Nanobody variants against a Bacillaceae iron-sulfur cluster biosynthesis family protein

Target sequence: MNIYITESAETELLSRRPELTSNLLLIKFDIDGCGCVVSGVSKLIEVKEISEGEELLLCNSKCLKVAVQTQYKWAYDNTIIIEYSTTAKMFQLKSPNEMLNPRMMFVPLV

Starting nanobody (VHH), numbered sequentially along the chain, as is the target: QVQLVETGGGSVQAGDSLTLSCAASERISSFGMVGWYRQVPGKEREPVAALAIGSGYANYADSVEGRFTISRDNAKNTMYLRMSSLKPEDTAVYYCAAREPNSGSVGFDYWGQGTQVTVSS

Predicted structure:
């Protein structure tokens, strides 16, 4: 499983949070209710380090590191894409074959 | 409303093989992803296998990798879970699941009612 960050997404992320050169991004599966992983959406979260149950993905970016929750890898495709739509002014998570989140929230460290 | 119906469950001995089927009310090619989950009473439902329809990429839980195979037959509108080298710990209710492409969600929208698999030692 690998991740591709588009030029527009990389530029926007580093513009908002230059600290991402030292921190990491986590694609976090946001679950409603009782903790069942039957539906939900992904968020893009800035973190200082990965935790147990999280793993780094093979990524095209030299500046950014991206992790996922290992237990939820089954919900994604072999390749996933972080895009920033300049028209919609939103981050997006997609695969080559589907839109996974057309309005993915980016949550910076405070 | 999409309907999913599992068949092929039953009781078998450890080391046996069993194939589960999931018939869909819509074409398998119209989904973004299909998968199999299992649940032991008193525990959370856990993923077993998933198949991304567009790419053909299959993902498996570590506990079943090398033993189980997810597949589909578009002409029969059916997906399968071929289970080999079954162990008593594979005993569970097995559910098939599917999601629409481009739903904006990475979870599964549609679920079958489940089929029991029991593996005796």
């Amino acid at each position: 499983m690998n991740i591709y960050i588009t030029e527009s997404a990389e530029t926007e992320l580093l513009s908002r949070r230059p600290e991402l050169t030292s921190n990491l991004l986590l694609i976090k599966f946001d679950i409603d209710g009782c903790g069942c992983v039957v539906s939900g959406v992904s968020k893009l979260i800035e973190v200082k380090e990965i935790s147990e149950g999280e793993e780094l993905l093979l990524c095209n970016s030299k500046c950014l590191k991206v992790a996922v929750q290992t237990q939820y890898k089954w919900a994604y495709d072999n390749t996933i894409i972080i895009e920033y739509s300049t028209t919609a002014k939103m981050f997006q998570l997609k695969s080559p074959n589907e839109m996974l989140n057309p309005r993915m929230m980016f949550v910076p460290l405070v | 409303q999409v309907q999913l119906v599992e068949t092929g469950g039953g009781s078998v001995q450890a080391g046996d093989s069993l194939t589960l089927s999931c018939a869909a009310s819509e074409r398998i090619s119209s989904f973004g992803m299909v998968g199999w989950y299992r649940q032991v009473p008193g525990k959370e439902r856990e993923p077993v296998a998933a198949l991304a329809i567009g790419s053909g990429y299959a993902n498996y839980a570590d506990s079943v990798e090398g033993r189980f195979t997810i597949s589909r037959d578009n002409a029969k509108n059916t997906m399968y879970l071929r289970m080999s080298s079954l162990k008593p710990e594979d005993t569970a209710v097995y559910y098939c699941a599917a999601r629409e492409p481009n739903s904006g969600s990475v979870g599964f929208d549609y679920w079958g009612q489940g089929t029991q698999v029991t593996v005796s030692s």

All structures and binding outcomes here are computed predictions, not laboratory measurements.

Variant 1. Swapping in S55F is predicted to leave the nanobody a far weaker binder. S55, in CDR2, hydrogen-bonds to target D77, and with phenylalanine there the complex cannot be placed reliably. A bulky ring with no hydroxyl is probably a poor partner for that carboxylate. The starting design remains the template, the best design so far.

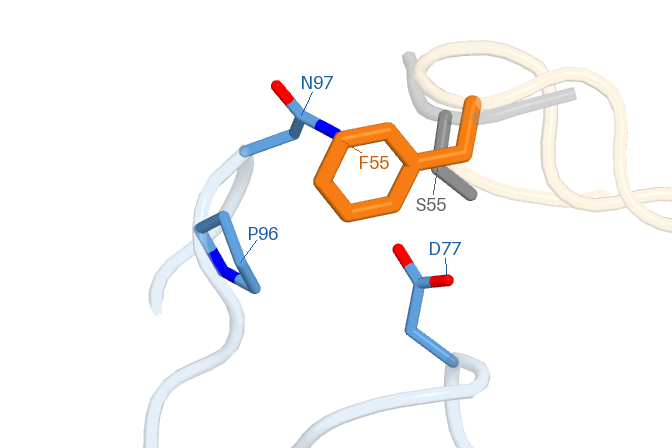
S55F near target D77, P96 and N97, with the old side chain gray, the new one orange and target residues blue. In every panel, a dashed line is a polar contact in that particular model; the description keeps to bonds found in a majority of the models.

Variant 2. I'd call Y57W neutral for predicted binding. Either aromatic at this CDR2 position rests against target D77 and N78, so the larger ring finds no new partner. Elsewhere, binder N102 stops packing against target M99, and binder F108 and W111 lose contacts with target V38. The template stays.

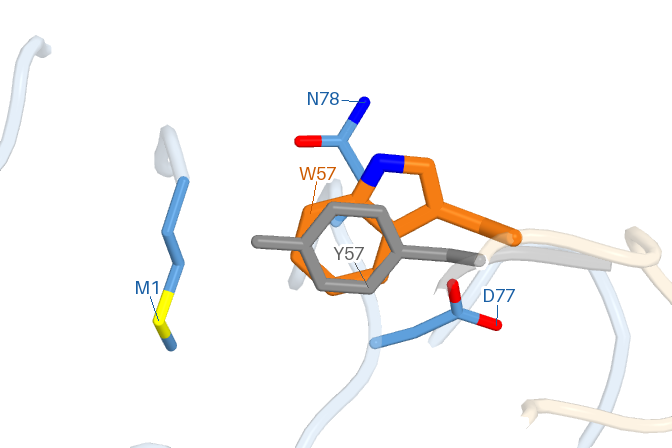
Y57W with target M1, D77 and N78.

Variant 3. If G32D and F108W are introduced, the predicted verdict is impaired binding. Binder G32, in CDR1, only grazes target E98, while F108, in CDR3, lies against target W74 and shares a backbone hydrogen bond with target V38. The variant has no dependable binding geometry. Charge repulsion or crowding could be responsible, but the mutations are not separated here. Neither is kept.

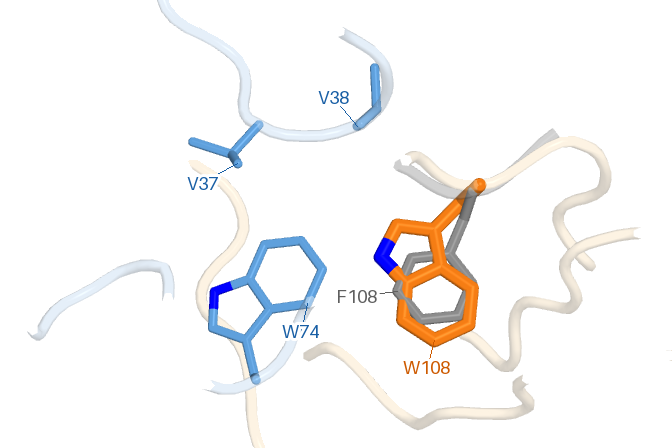
F108W laid onto the template's pose, with target V37, V38 and W74.

Variant 4. Swapping in S105Q is expected to leave binding about the same. This CDR3 residue loses its hydrogen bond to the backbone of target G40 but keeps its main-chain bond with target L100. The serine hydroxyl seems dispensable. The template is unchanged.

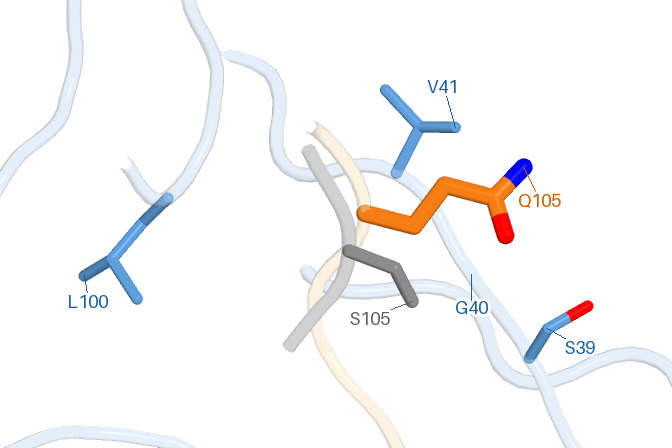
S105Q with target S39, G40, V41 and L100.

Variant 5. I'd call R99P a heavy loser for predicted binding. R99, in CDR3, forms a salt bridge with target E98 and a hydrogen bond to the backbone of target A75. Proline can supply neither and may also distort the loop. No convincing complex emerges, and R99 stays.

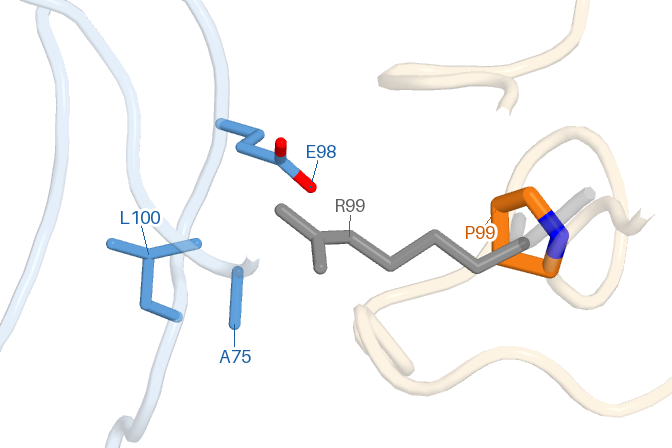
R99P laid onto the template's pose, with target A75, E98 and L100.

Variant 6. If R99L is introduced, the computed verdict is impairment. The binder's placement is again uncertain. Leucine avoids proline's backbone restriction and costs less, but still cannot bond to target E98 and A75 as arginine does. The charged, hydrogen-bonding tip probably matters, and the template retains it.

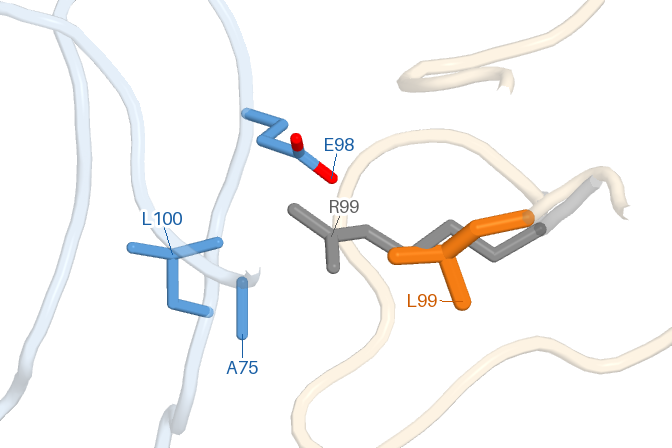
R99L laid onto the template's pose, with target A75, E98 and L100.

Variant 7. Swapping in M33R, P101K and S105R is predicted to give about as good a binder. In CDR1, R33 keeps methionine's contact with target A75 and adds hydrogen bonds to the target backbone at W74 and Y76. In CDR3, K101 lies against target E98, which proline only skims. Binder R105 trades serine's bond to target G40 for a salt bridge with target D32, a hydrogen bond to target S39 and packing on S39 and G40. Further hydrogen bonds appear elsewhere, but binder R99 loses its bond to target A75, and binder N102 its packing on target M99. Gains and losses may cancel. None of these mutations is kept.

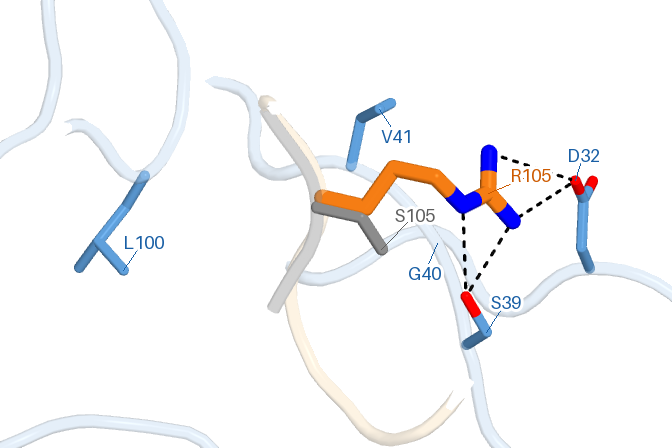
S105R with target D32, S39, G40 and L100.

Variant 8. I'd call P101R a winner for predicted binding. Proline hardly reaches target E98, and arginine only brushes target N97 and E98, so the contacts do not explain the gain. A positive charge near the glutamate, or a freer loop, may help. This becomes the template.

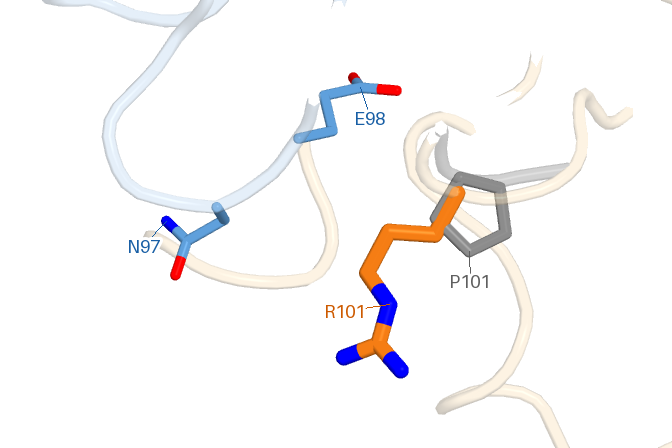
P101R with target N97 and E98.

Variant 9. If G104F and G107F are introduced, the modelled verdict is improvement. Both CDR3 glycines make only glancing contact. Now F104 sits against target M99 and P102, F107 covers target I31, G40 and Y72, and binder V106 also reaches Y72. Burying more nonpolar surface plausibly outweighs the losses: binder Y37 against target W74, binder Y57 against target D77, and the backbone bond from binder S105 to target L100. Both mutations enter the template, their separate shares unknown.

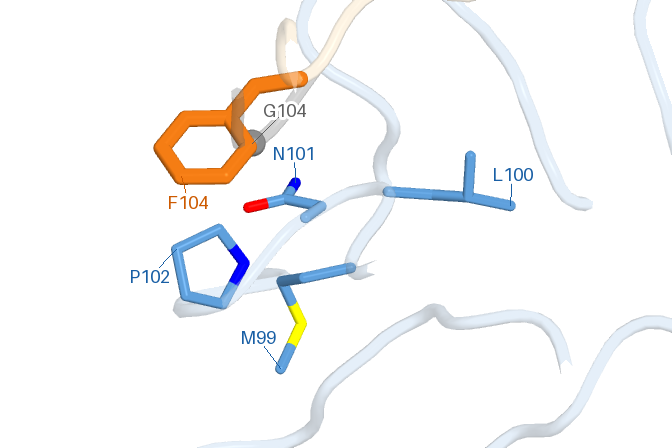
G104F with target M99, L100, N101 and P102.

Variant 10. Swapping in G32D alone is expected to leave an about equally good binder. Unlike glycine, the aspartate presses against target E98, bringing like charges together. The salt bridge to E98 passes from binder R99 to R101, some packing is gained, and binder R101 and N102 lose hydrogen bonds. This tolerance points toward F108W as the problem in variant 3, though the template has since changed. G32 stays.

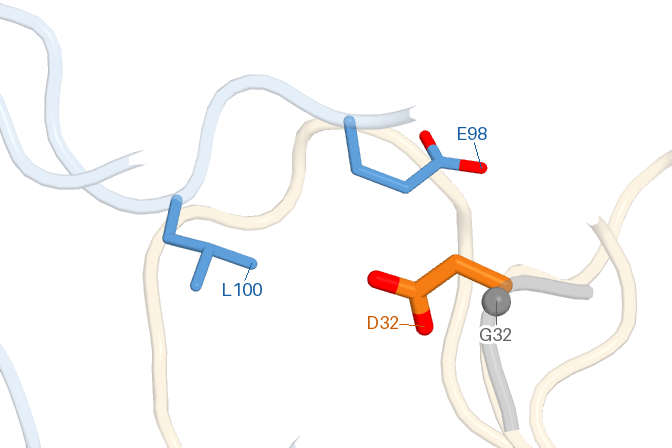
G32D with target E98 and L100.

Variant 11. I'd call G54V, Y57W and E100R together a winner for predicted binding. In CDR2, V54 turns a faint contact with target N97 into packing, and W57 spans target D77 and N78, where the template's tyrosine meets only N78. CDR3 position 100 remains marginal to target E98, though reversing its charge may suit that acid. Binder R101 also settles against target E98, and binder F108 against target W74. Y57W alone is neutral on the starting design, and no single mutation can be credited. All three join the template.

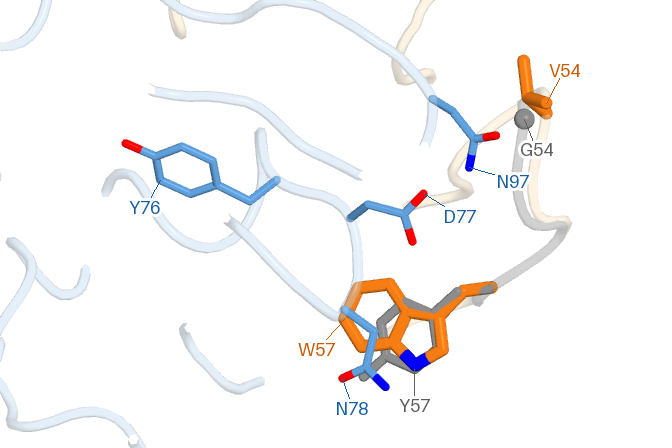
Y57W and G54V with target Y76, D77, N78 and N97.

Variant 12. If R101S is introduced, the predicted verdict is weaker binding. In this template, R101 hydrogen-bonds to the backbone of target N97 and lies along target E98. Serine merely grazes target E98 and M99, probably being too short to do the same work. Binder V106 gains contact with target L100, while binder F108 loses target W74. R101 is retained.

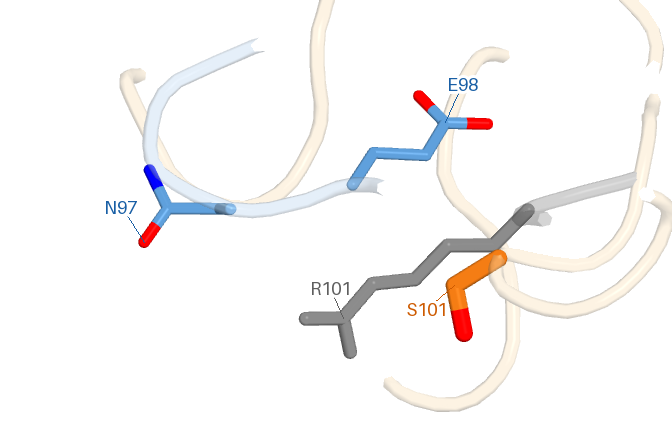
R101S with target N97 and E98.

Variant 13. Swapping in G32N, N59F and F107L is predicted to leave a far weaker binder. Binder N32 gains packing and a hydrogen bond with target E98, and F59, in CDR2, extends that position's contact from target W74 to D77 and N78. Binder L107 keeps target S39 and G40 but loses Y72. Binder R99 also loses its salt bridge, and R101 its hold on target N97 and E98. The lost aromatic contact, the disturbed arginines or both may explain the drop. The template stands.

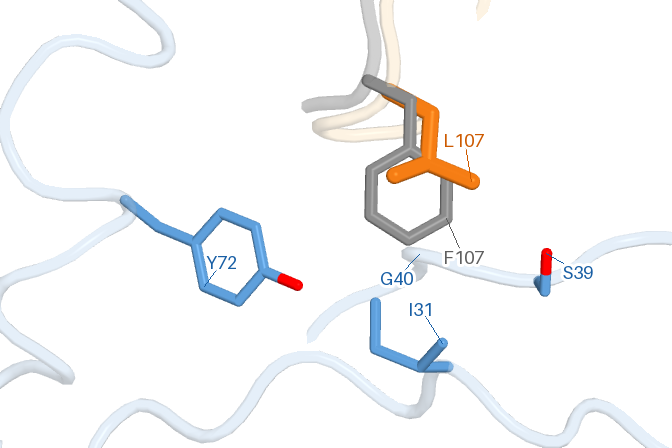
F107L with target I31, S39, G40 and Y72.

Variant 14. I'd call M33Y a loser for modelled binding. Tyrosine preserves methionine's packing against target A75 and Y76 and adds packing and a hydrogen bond with target E98. These contacts do not account for the decline, although a rigid ring may fit less comfortably than a flexible chain. M33 stays.

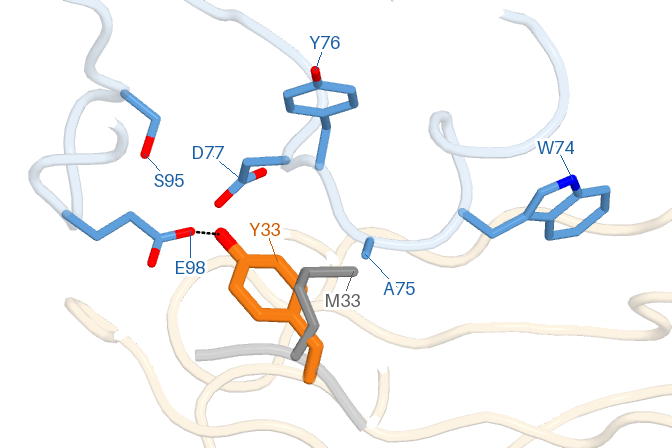
M33Y with target W74, A75, Y76 and E98.

Variant 15. If N102G and V106L are introduced in CDR3, the computed verdict is impairment. Glycine keeps the main-chain bond to target E98 but gives up asparagine's packing there and its bond to the backbone of target M99. Leucine still meets target F29, A75 and Y76, but loses target Y72 and the backbone bond with target G40. Binder F107 also slips off target S39. Either mutation could be costly, and neither is kept.

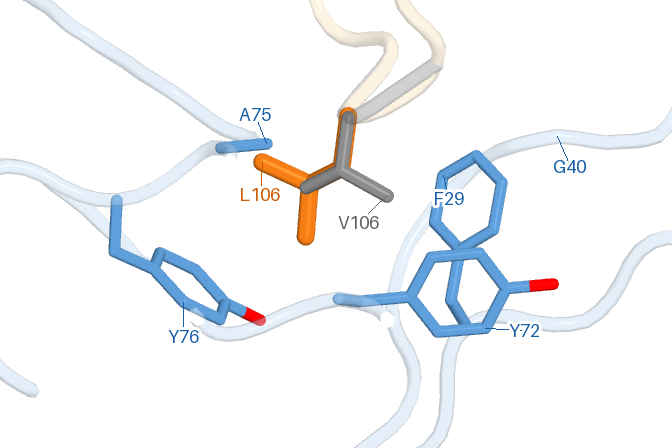
V106L with target F29, G40, Y72, A75 and Y76.

Variant 16. Swapping in S105G is predicted to leave a stronger binder. Serine by now only skims target S39, G40 and L100, and glycine is similarly peripheral to target F29, G40 and L100. Binder V106 loses packing with target A75, and binder F107 with target S39 and G40, so the contacts leave the gain unexplained. Glycine may let the loop turn with less strain. The mutation is kept.

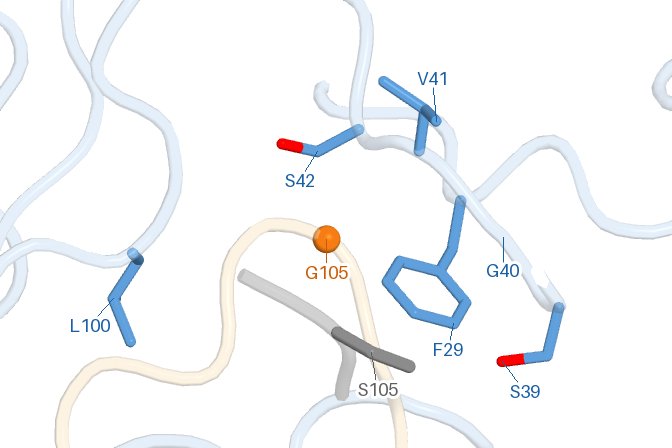
S105G with target F29, S39, G40 and L100.

Variant 16 is the best design overall, carrying G54V, Y57W, E100R, P101R, G104F, S105G and G107F. Its predicted binding is far better than the starting design's, and its interface is modelled with confidence.

Final sequence: QVQLVETGGGSVQAGDSLTLSCAASERISSFGMVGWYRQVPGKEREPVAALAIVSGWANYADSVEGRFTISRDNAKNTMYLRMSSLKPEDTAVYYCAARRRNSFGVFFDYWGQGTQVTVSS

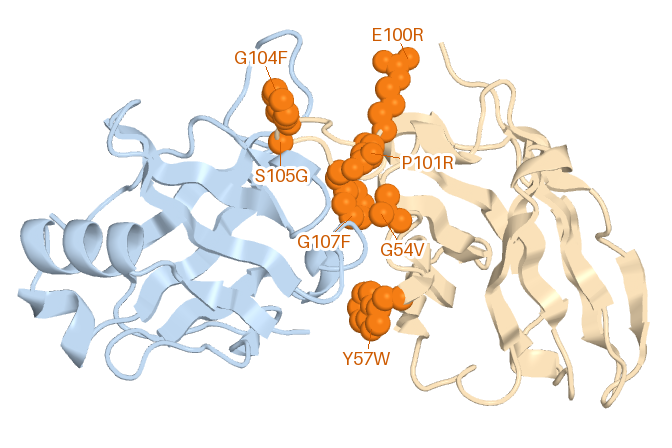
The final complex, with the target pale blue, the binder pale orange and side chains that differ from the start as orange spheres.

The predictions favor a polar core that complements the target's acids. Binder S55 offers a small hydrogen-bond donor to target D77, and binder R99 pairs with target E98. Binder R101 and N102 lie along that glutamate while bonding to the neighboring target backbone.

Around this core, they favor nonpolar and aromatic cover. In CDR3, F104 meets target M99 and P102, F107 meets target F29 and Y72, and F108 meets target W74 and A75. Binder M33 supplies a flexible chain over target A75 and Y76, while binder V54 and W57 cover target N97, D77 and N78. The new side chains at binder positions 54, 57, 100, 104 and 107 are supported only in combination. Glycine is favored at binder position 105 in the final loop.

The predictions argue against phenylalanine at binder position 55, proline or leucine at 99, serine at 101 and tyrosine at 33. F108W, F107L, G32N, N59F, N102G and V106L are suspect only as members of losing combinations. Added contacts alone do not ensure better predicted binding, particularly when the arginines around target E98 lose theirs.